# Reshaping a minibinder against a MarR family regulator

The target is a MarR family transcriptional regulator from Alphaproteobacteria, and the sequence shown may be one domain of it. Its binding site is a largely hydrophobic surface of helices and loops, with a few charged side chains.

Target sequence: MMNTVTSLMAESPEHLSPIGAGVLVAAHFGVSSDSRSFASKLGVAHALVLRECVTLAEEHQLISLENREERSQRLFYSLTAQGHDLLAKVH

Starting 72-residue binder: SSEQAREIRSLLEEVGKKSPKKYERLLPFFSIFQQLERAAAAGKVSPHLVRALGELLQMPLAAAIASDDDDD

This is the structural model for those sequences.
């Protein structure tokens, strides 16, 4: 029960970091759907983007991790249904 | 908010003077931010999401302005 409540609260937008918010909107609007492209466009460290992507997937369930390149660690992802719901009414 | 948007626009213009490449990379995100501000005012998206995106945009813009490097 406690873990379930924590998961629902973790899906709340007020818990999103700035990088996390950026990853979501970039994916939704088709600007970037991988960690390296996002890091390059925003000028932020790739390692920070990777940590935030894992947080978005594991703690918030807002993205789904699809593929990760072994050497570069470039991470490809897409929005989950919950991720889409945050932005569903924005065109 | 309109205050945050004005601050981000001012910072983006400062970055454009030093690095046209960084300006071009960031401009789509600023356009998205303005779109989301309008959506939040209409109740279509959480204002917390819009605030977090605004904070993100201020981070790289402030860092670029504060830098004294010569690589642009």
């Amino acid at each position: 029960m406690m873990n379930t409540v924590t998961s629902l609260m973790a899906e709340s937008p007020e818990h999103l970091s700035p990088i996390g918010a950026g990853v979501l909107v970039a994916a939704h609007f088709g600007v970037s759907s991988d960690s390296r492209s996002f890091a390059s466009k925003l000028g932020v460290a790739h390692a920070l983007v990777l940590r935030e992507c894992v947080t978005l997937a594991e703690e918030h369930q807002l993205i789904s991790l699809e593929n990760r390149e072994e050497r570069s660690q470039r991470l490809f992802y897409s929005l989950t249904a919950q991720g889409h719901d945050l932005l569903a009414k924005v065109h | 908010s309109s205050e945050q948007a004005r601050e981000i626009r001012s910072l983006l213009e400062e970055v454009g003077k030093k690095s046209p490449k960084k300006y071009e990379r960031l401009l789509p995100f600023f356009s998205i931010f303005q779109q989301l501000e309008r959506a939040a005012a209409a109740g279509k998206v959480s204002p917390h999401l819009v605030r977090a995106l605004g904070e993100l945009l201020q981070m790289p813009l402030a860092a670029a302005i504060a830098s004294d490097d010569d690589d642009d």

All structures and binding changes here are computed from predicted interfaces, not measured. Each variant is made from and compared with the current lead, the best design so far.

## The loop and helix 2

Binder Lys44, in the loop between helices 2 and 3, rests against target Lys89. With Lys44Arg, would the binder hold the target more firmly?

Result: No, it is predicted to hold about as firmly, so the starting design remains the current lead. Arginine keeps the contact and hydrogen-bonds to the backbone of target Lys89 and Val90. These bonds may merely replace bonds to water.

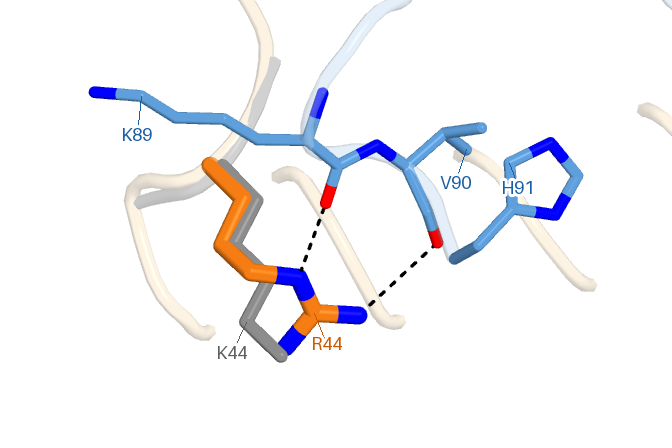
Binder Lys44Arg near target Lys89, Val90 and His91, with the old side chain gray, the new one orange and target residues blue. Dashes in these pictures mark polar contacts in a single prediction; a bond that most other predictions lack is treated as absent in the text.

Binder Arg25, on helix 2, lies against target Lys41. Is there any binding benefit from Arg25Ile?

Result: No predicted benefit and no harm, and Arg25 stays. Isoleucine also meets target Lys41, suggesting that a nonpolar contact with the lysine's carbon chain serves equally well.

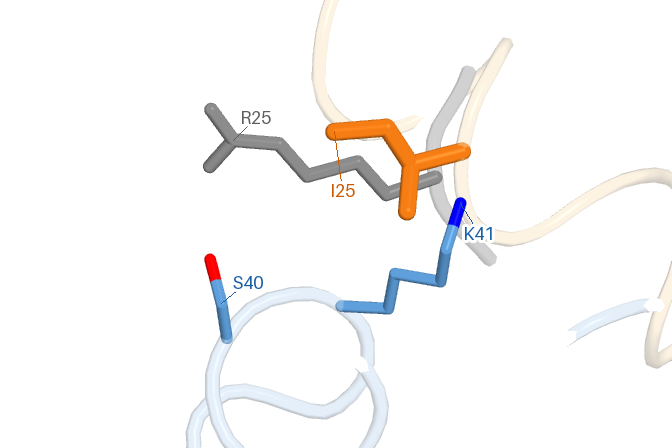
Binder Arg25Ile beside target Ser40 and Lys41.

Binder Ile32, further along helix 2, touches target Val25 and Phe29. How would binding shift with Ile32Trp?

Result: It would likely weaken sharply, and the substitution is dropped. The variant cannot be placed reliably on the target, so its contacts are unknown. Tryptophan's double ring is plausibly too bulky for this space.

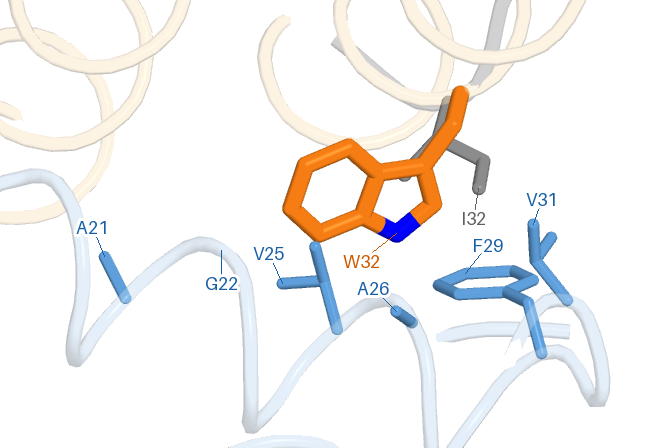
Binder Ile32Trp laid onto the current lead's pose, near target Val25, Ala26, Phe29 and Val31.

The binder's own Phe29, on helix 2, nestles among target Ala26, Val31, Phe38, Lys41 and Leu42. Up, down or flat: how does Phe29Tyr affect binding?

Result: Down, in the prediction, so phenylalanine stays. Tyrosine still reaches target Ala26, Val31 and Leu42 but loses Phe38 and Lys41. Its hydroxyl may be costly to bury in these mostly nonpolar surroundings, shifting the ring.

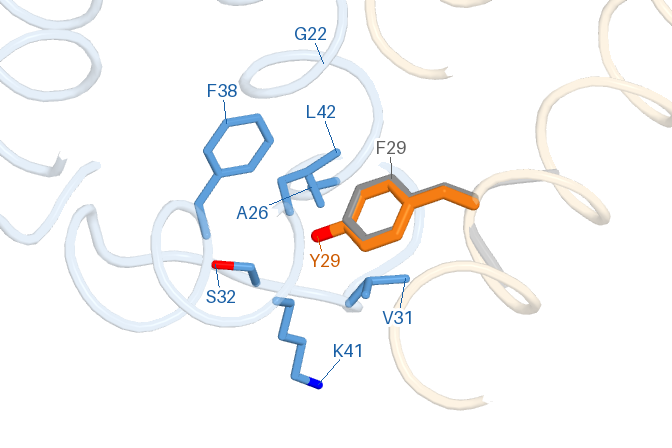
Binder Phe29Tyr among target Ala26, Val31, Phe38, Lys41 and Leu42.

Phe29Val puts a small, branched binder side chain into that same cluster of target residues. Is it harmful or helpful?

Result: Very harmful, according to the model, and it is discarded. No dependable bound arrangement emerges. Valine probably leaves the pocket underfilled; together with tyrosine, it suggests that this position needs both bulk and a nonpolar tip.

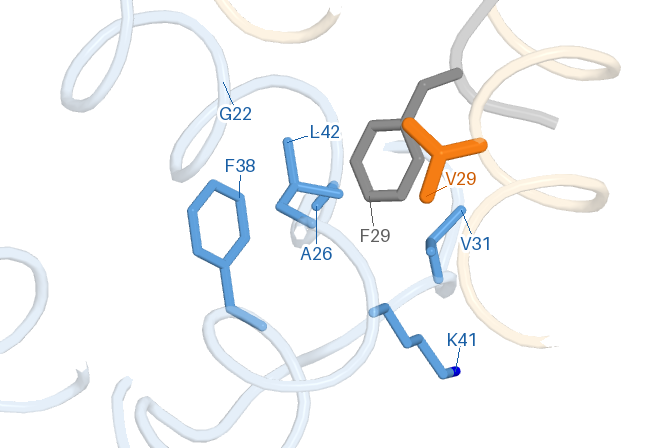
Binder Phe29Val with target Ala26, Val31, Phe38, Lys41 and Leu42.

Binder Leu26, also on helix 2, only grazes target Lys41 and Leu42. Had the binder carried Leu26Tyr, would it hold on more firmly?

Result: No, it is predicted to hold far less firmly, and Leu26 stays. The variant has no trustworthy placement, and leucine's faint contacts do not explain so large a loss. Tyrosine might crowd the target or disturb the binder's own packing.

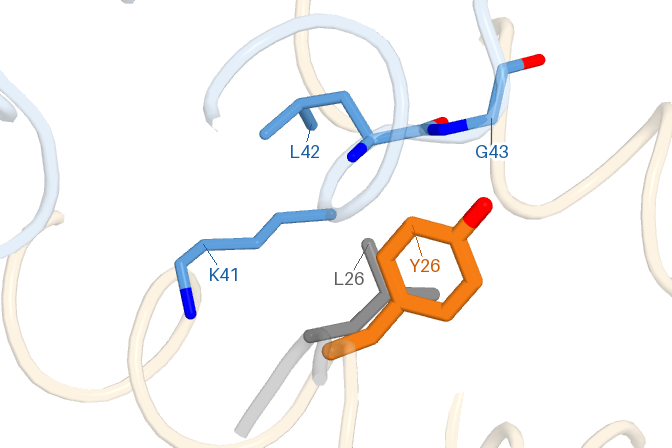
Binder Leu26Tyr laid onto the current lead's pose, beside target Lys41, Leu42 and Gly43.

## Helix 1

Binder Gln4 makes no lasting contact with the target. Does Gln4Met bring any binding benefit?

Result: No benefit or harm is predicted, and the current lead stands. Methionine likewise stays clear of the target, which probably accounts for the tie. Elsewhere, binder Gln35 gains a hydrogen bond to the backbone of target His91, with no evident payoff.

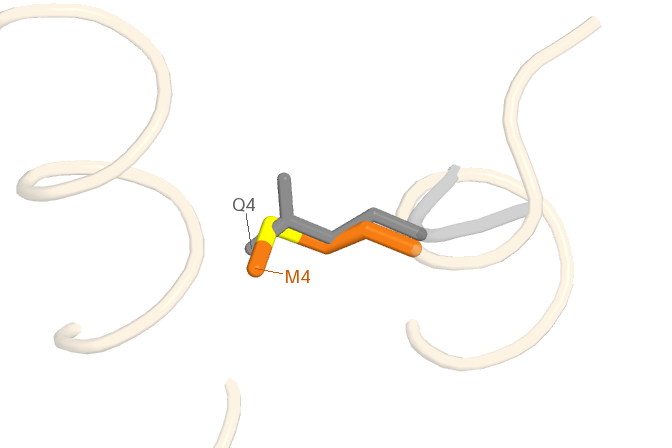
Binder Gln4Met, with no target residue close enough to be drawn.

## Helix 3

Binder Leu53 leans on target Val25. How would binding shift if the binder took on Leu53Phe?

Result: It is predicted to strengthen, and this variant becomes the current lead. The ring keeps target Val25 and reaches Gly22. Glycine has no side chain, so it can leave a hollow on a helix, which phenylalanine plausibly fills.

Other contacts adjust too. Binder Arg25 gains a hydrogen bond to the backbone of target Lys41, and binder Leu49 picks up target Leu16 and Leu86. Binder Phe29 gives up target Ala26 and Phe38, while binder Ile32 parts from target Val25. The gain may reflect this whole rearrangement.

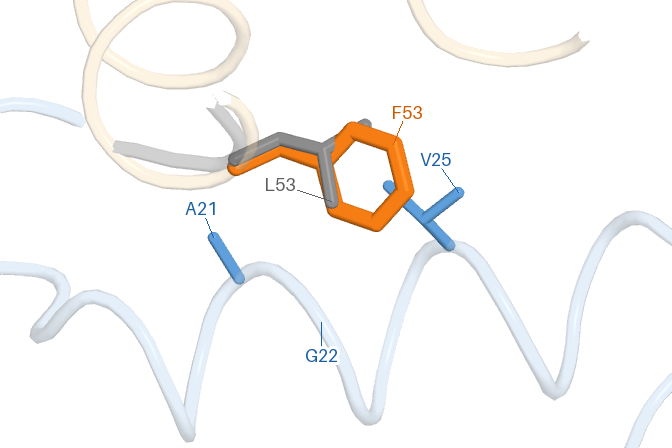
Binder Leu53Phe beside target Ala21, Gly22 and Val25.

Binder Pro60 sits against target Leu42. Does Pro60Ser send binding up, send it down or leave it flat?

Result: Up, as modelled, so the current lead now carries Leu53Phe/Pro60Ser. Serine still touches target Leu42 and also hydrogen-bonds to its backbone. Binder Leu26 now settles against that same leucine, and binder Met59 meets target Pro18. The new bond may help, as may removing a proline, which lacks the backbone NH that a regular helix uses.

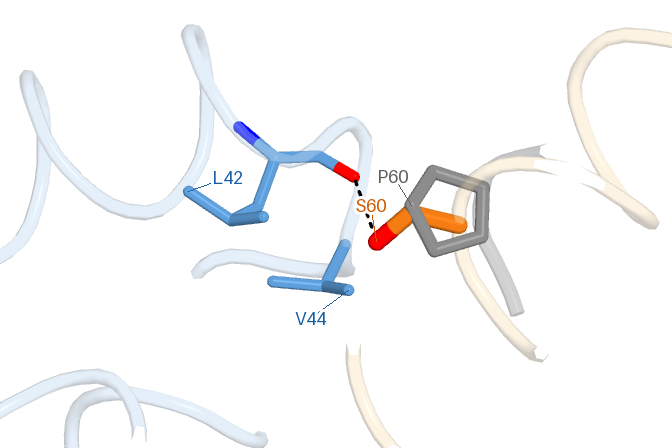
Binder Pro60Ser beside target Leu42 and Val44.

Binder Ala52 lightly brushes target Leu16, Ser17, Pro18 and Ala21. Is Ala52Val harmful or helpful?

Result: Neither, by prediction, and it is not kept. Valine makes fuller contact with target Ser17, Pro18 and Ala21. Binder Leu36 also gains target Phe29, and binder Phe53 gains target Ala21. Valine's poorer fit to helical geometry might offset the added packing.

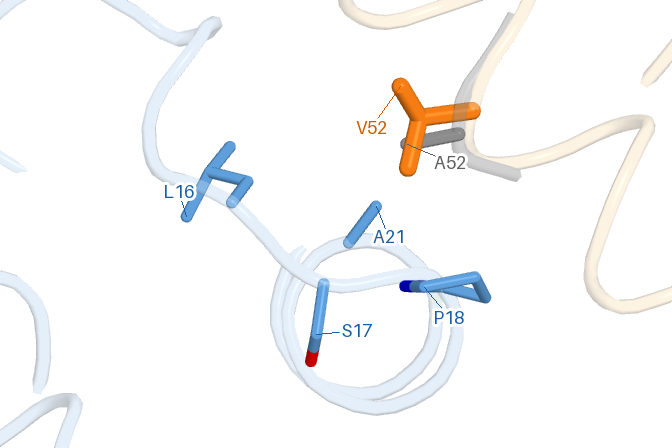
Binder Ala52Val facing target Leu16, Ser17, Pro18 and Ala21.

Binder His48, early in helix 3, contacts target Pro13 and Glu14. Would His48Phe give a firmer hold?

Result: No, the computed hold is about the same, and His48 stays. Phenylalanine keeps target Glu14 but loses Pro13, suggesting that neither histidine's polarity nor its contact with the proline is essential.

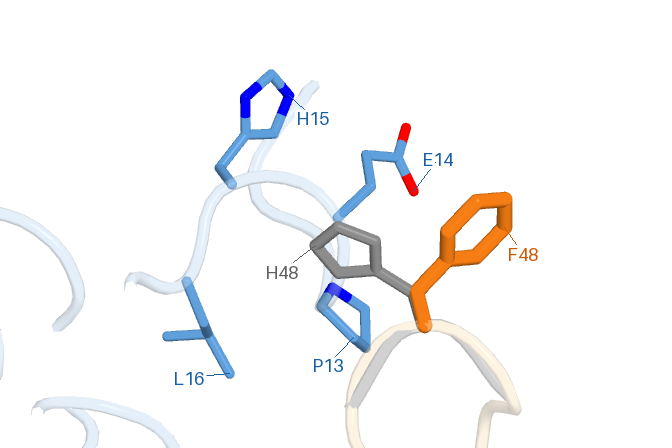
Binder His48Phe near target Pro13, Glu14, His15 and Leu16.

Ala52Glu places a negative charge where the binder's alanine skims target Leu16, Ser17, Pro18 and Ala21. Is there any binding benefit?

Result: None is predicted, nor any harm, so alanine remains. Glutamate lies along target Ser17 and Pro18 without forming a salt bridge. Its charged end may stay in water, costing and contributing little.

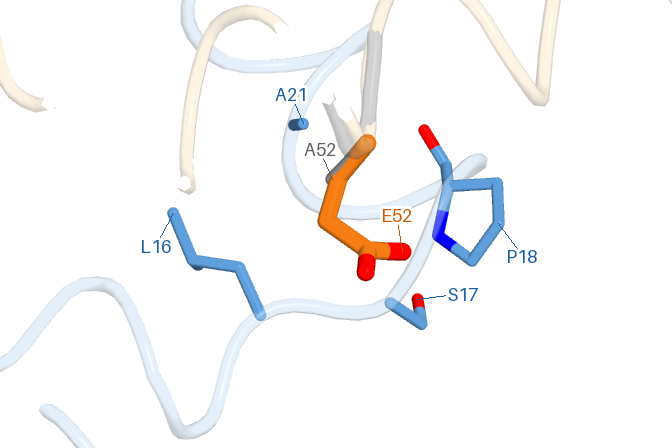
Binder Ala52Glu beside target Leu16, Ser17, Pro18 and Ala21.

Ala52Leu presents a larger nonpolar binder side chain to the same lightly touched patch. How would binding shift?

Result: It is not expected to shift, and the current lead is unchanged. Leucine meets target Leu16, Pro18 and Ala21. Binder Leu49 trades target Leu16 and Leu86 for Ala21, and binder Leu36 gains target Phe29. Taken with valine and glutamate, this suggests that position 52 has spare room but offers little reward for filling it.

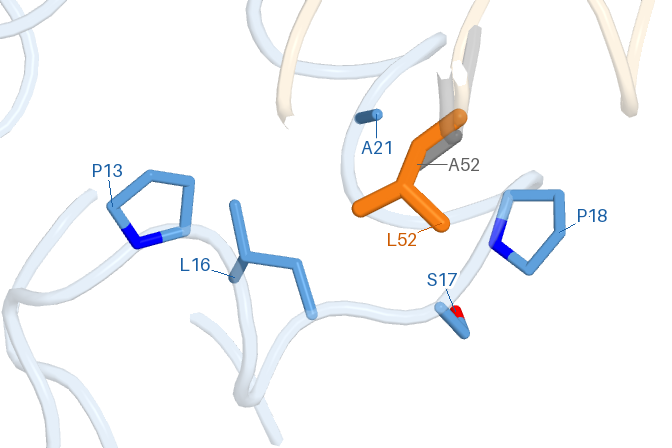
Binder Ala52Leu near target Pro13, Leu16, Ser17, Pro18 and Ala21.

## The loop before helix 3

Binder Ser46 touches target Pro13. Up, down or flat: what does Ser46Leu do to binding?

Result: Flat, in the model, and Ser46 stays. Leucine touches the same proline and finds no new partner, so its extra nonpolar surface probably goes unused.

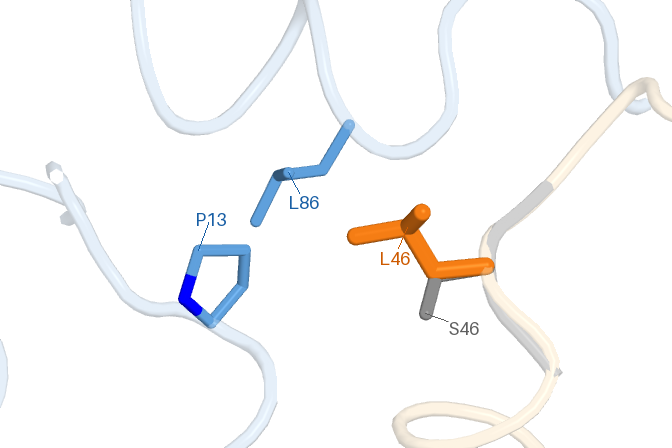
Binder Ser46Leu near target Pro13 and Leu86.

Binder Lys44 still lies against target Lys89, bringing like charges near each other. Is Lys44Gln, which removes the charge at this binder position, harmful or helpful?

Result: Neither, apparently, as predicted binding holds level, and it is not adopted. Glutamine keeps the contact with target Lys89, hinting that any repulsion between the lysines is small.

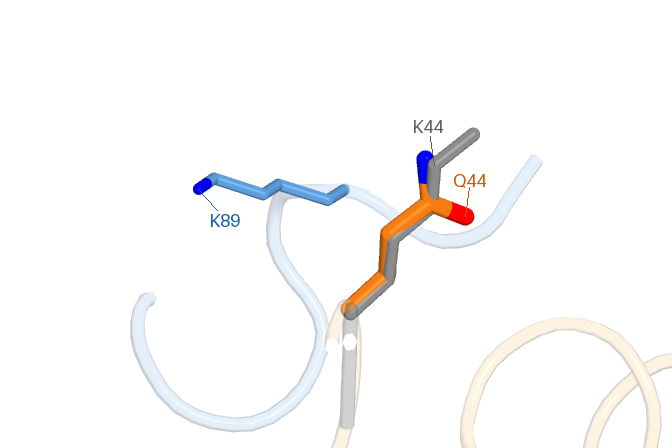
Binder Lys44Gln beside target Lys89.

Lys44Glu reverses the charge that this binder position presents to target Lys89. Would the binder then hold on more firmly?

Result: No, about as firmly as before in the prediction, so Lys44 stays. Glutamate touches target Lys89, but no salt bridge appears. Positive, neutral and negative side chains all fare alike here, perhaps because water screens their charges.

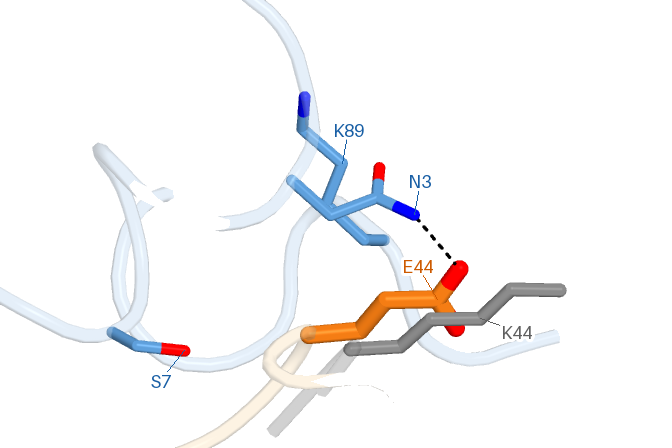
Binder Lys44Glu with target Asn3, Ser7 and Lys89.

## The whole interface

The best design overall carries Leu53Phe/Pro60Ser. It is predicted to bind far better than the starting design, and its interface is modelled with confidence.

Final sequence: SSEQAREIRSLLEEVGKKSPKKYERLLPFFSIFQQLERAAAAGKVSPHLVRAFGELLQMSLAAAIASDDDDD

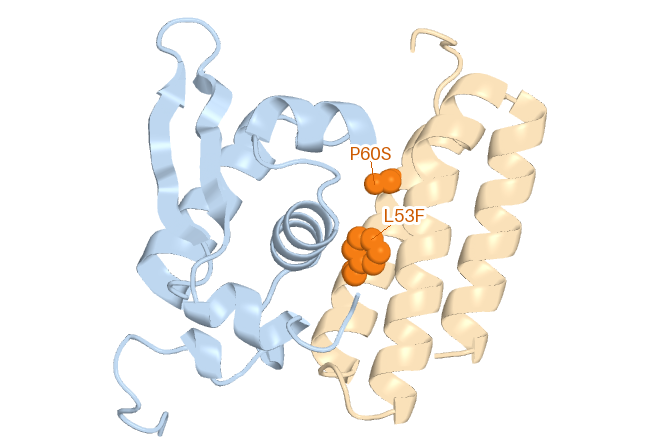
The final complex, with the target pale blue, the binder pale orange and the Leu53Phe/Pro60Ser side chains as orange spheres.

The predictions favor a mostly nonpolar face built from binder helices 2 and 3. On helix 2, they favor phenylalanine at 29 against target Val31, Lys41 and Leu42, isoleucine at 32 against target Phe29, and leucine at 26 beside target Leu42. On helix 3, they prefer phenylalanine to leucine at 53, over target Gly22 and Val25, and serine to proline at 60, within hydrogen-bonding reach of the target Leu42 backbone. Binder Leu36, Leu49 and Leu56 extend this face, although no variant tests them.

Binder positions 4, 25, 44, 46, 48 and 52 tolerate the substitutions tried without predicted gain, even when new contacts form. The predictions argue against enlarging binder Leu26 or Ile32 to bulky aromatics, and against shrinking binder Phe29 or giving it a polar tip.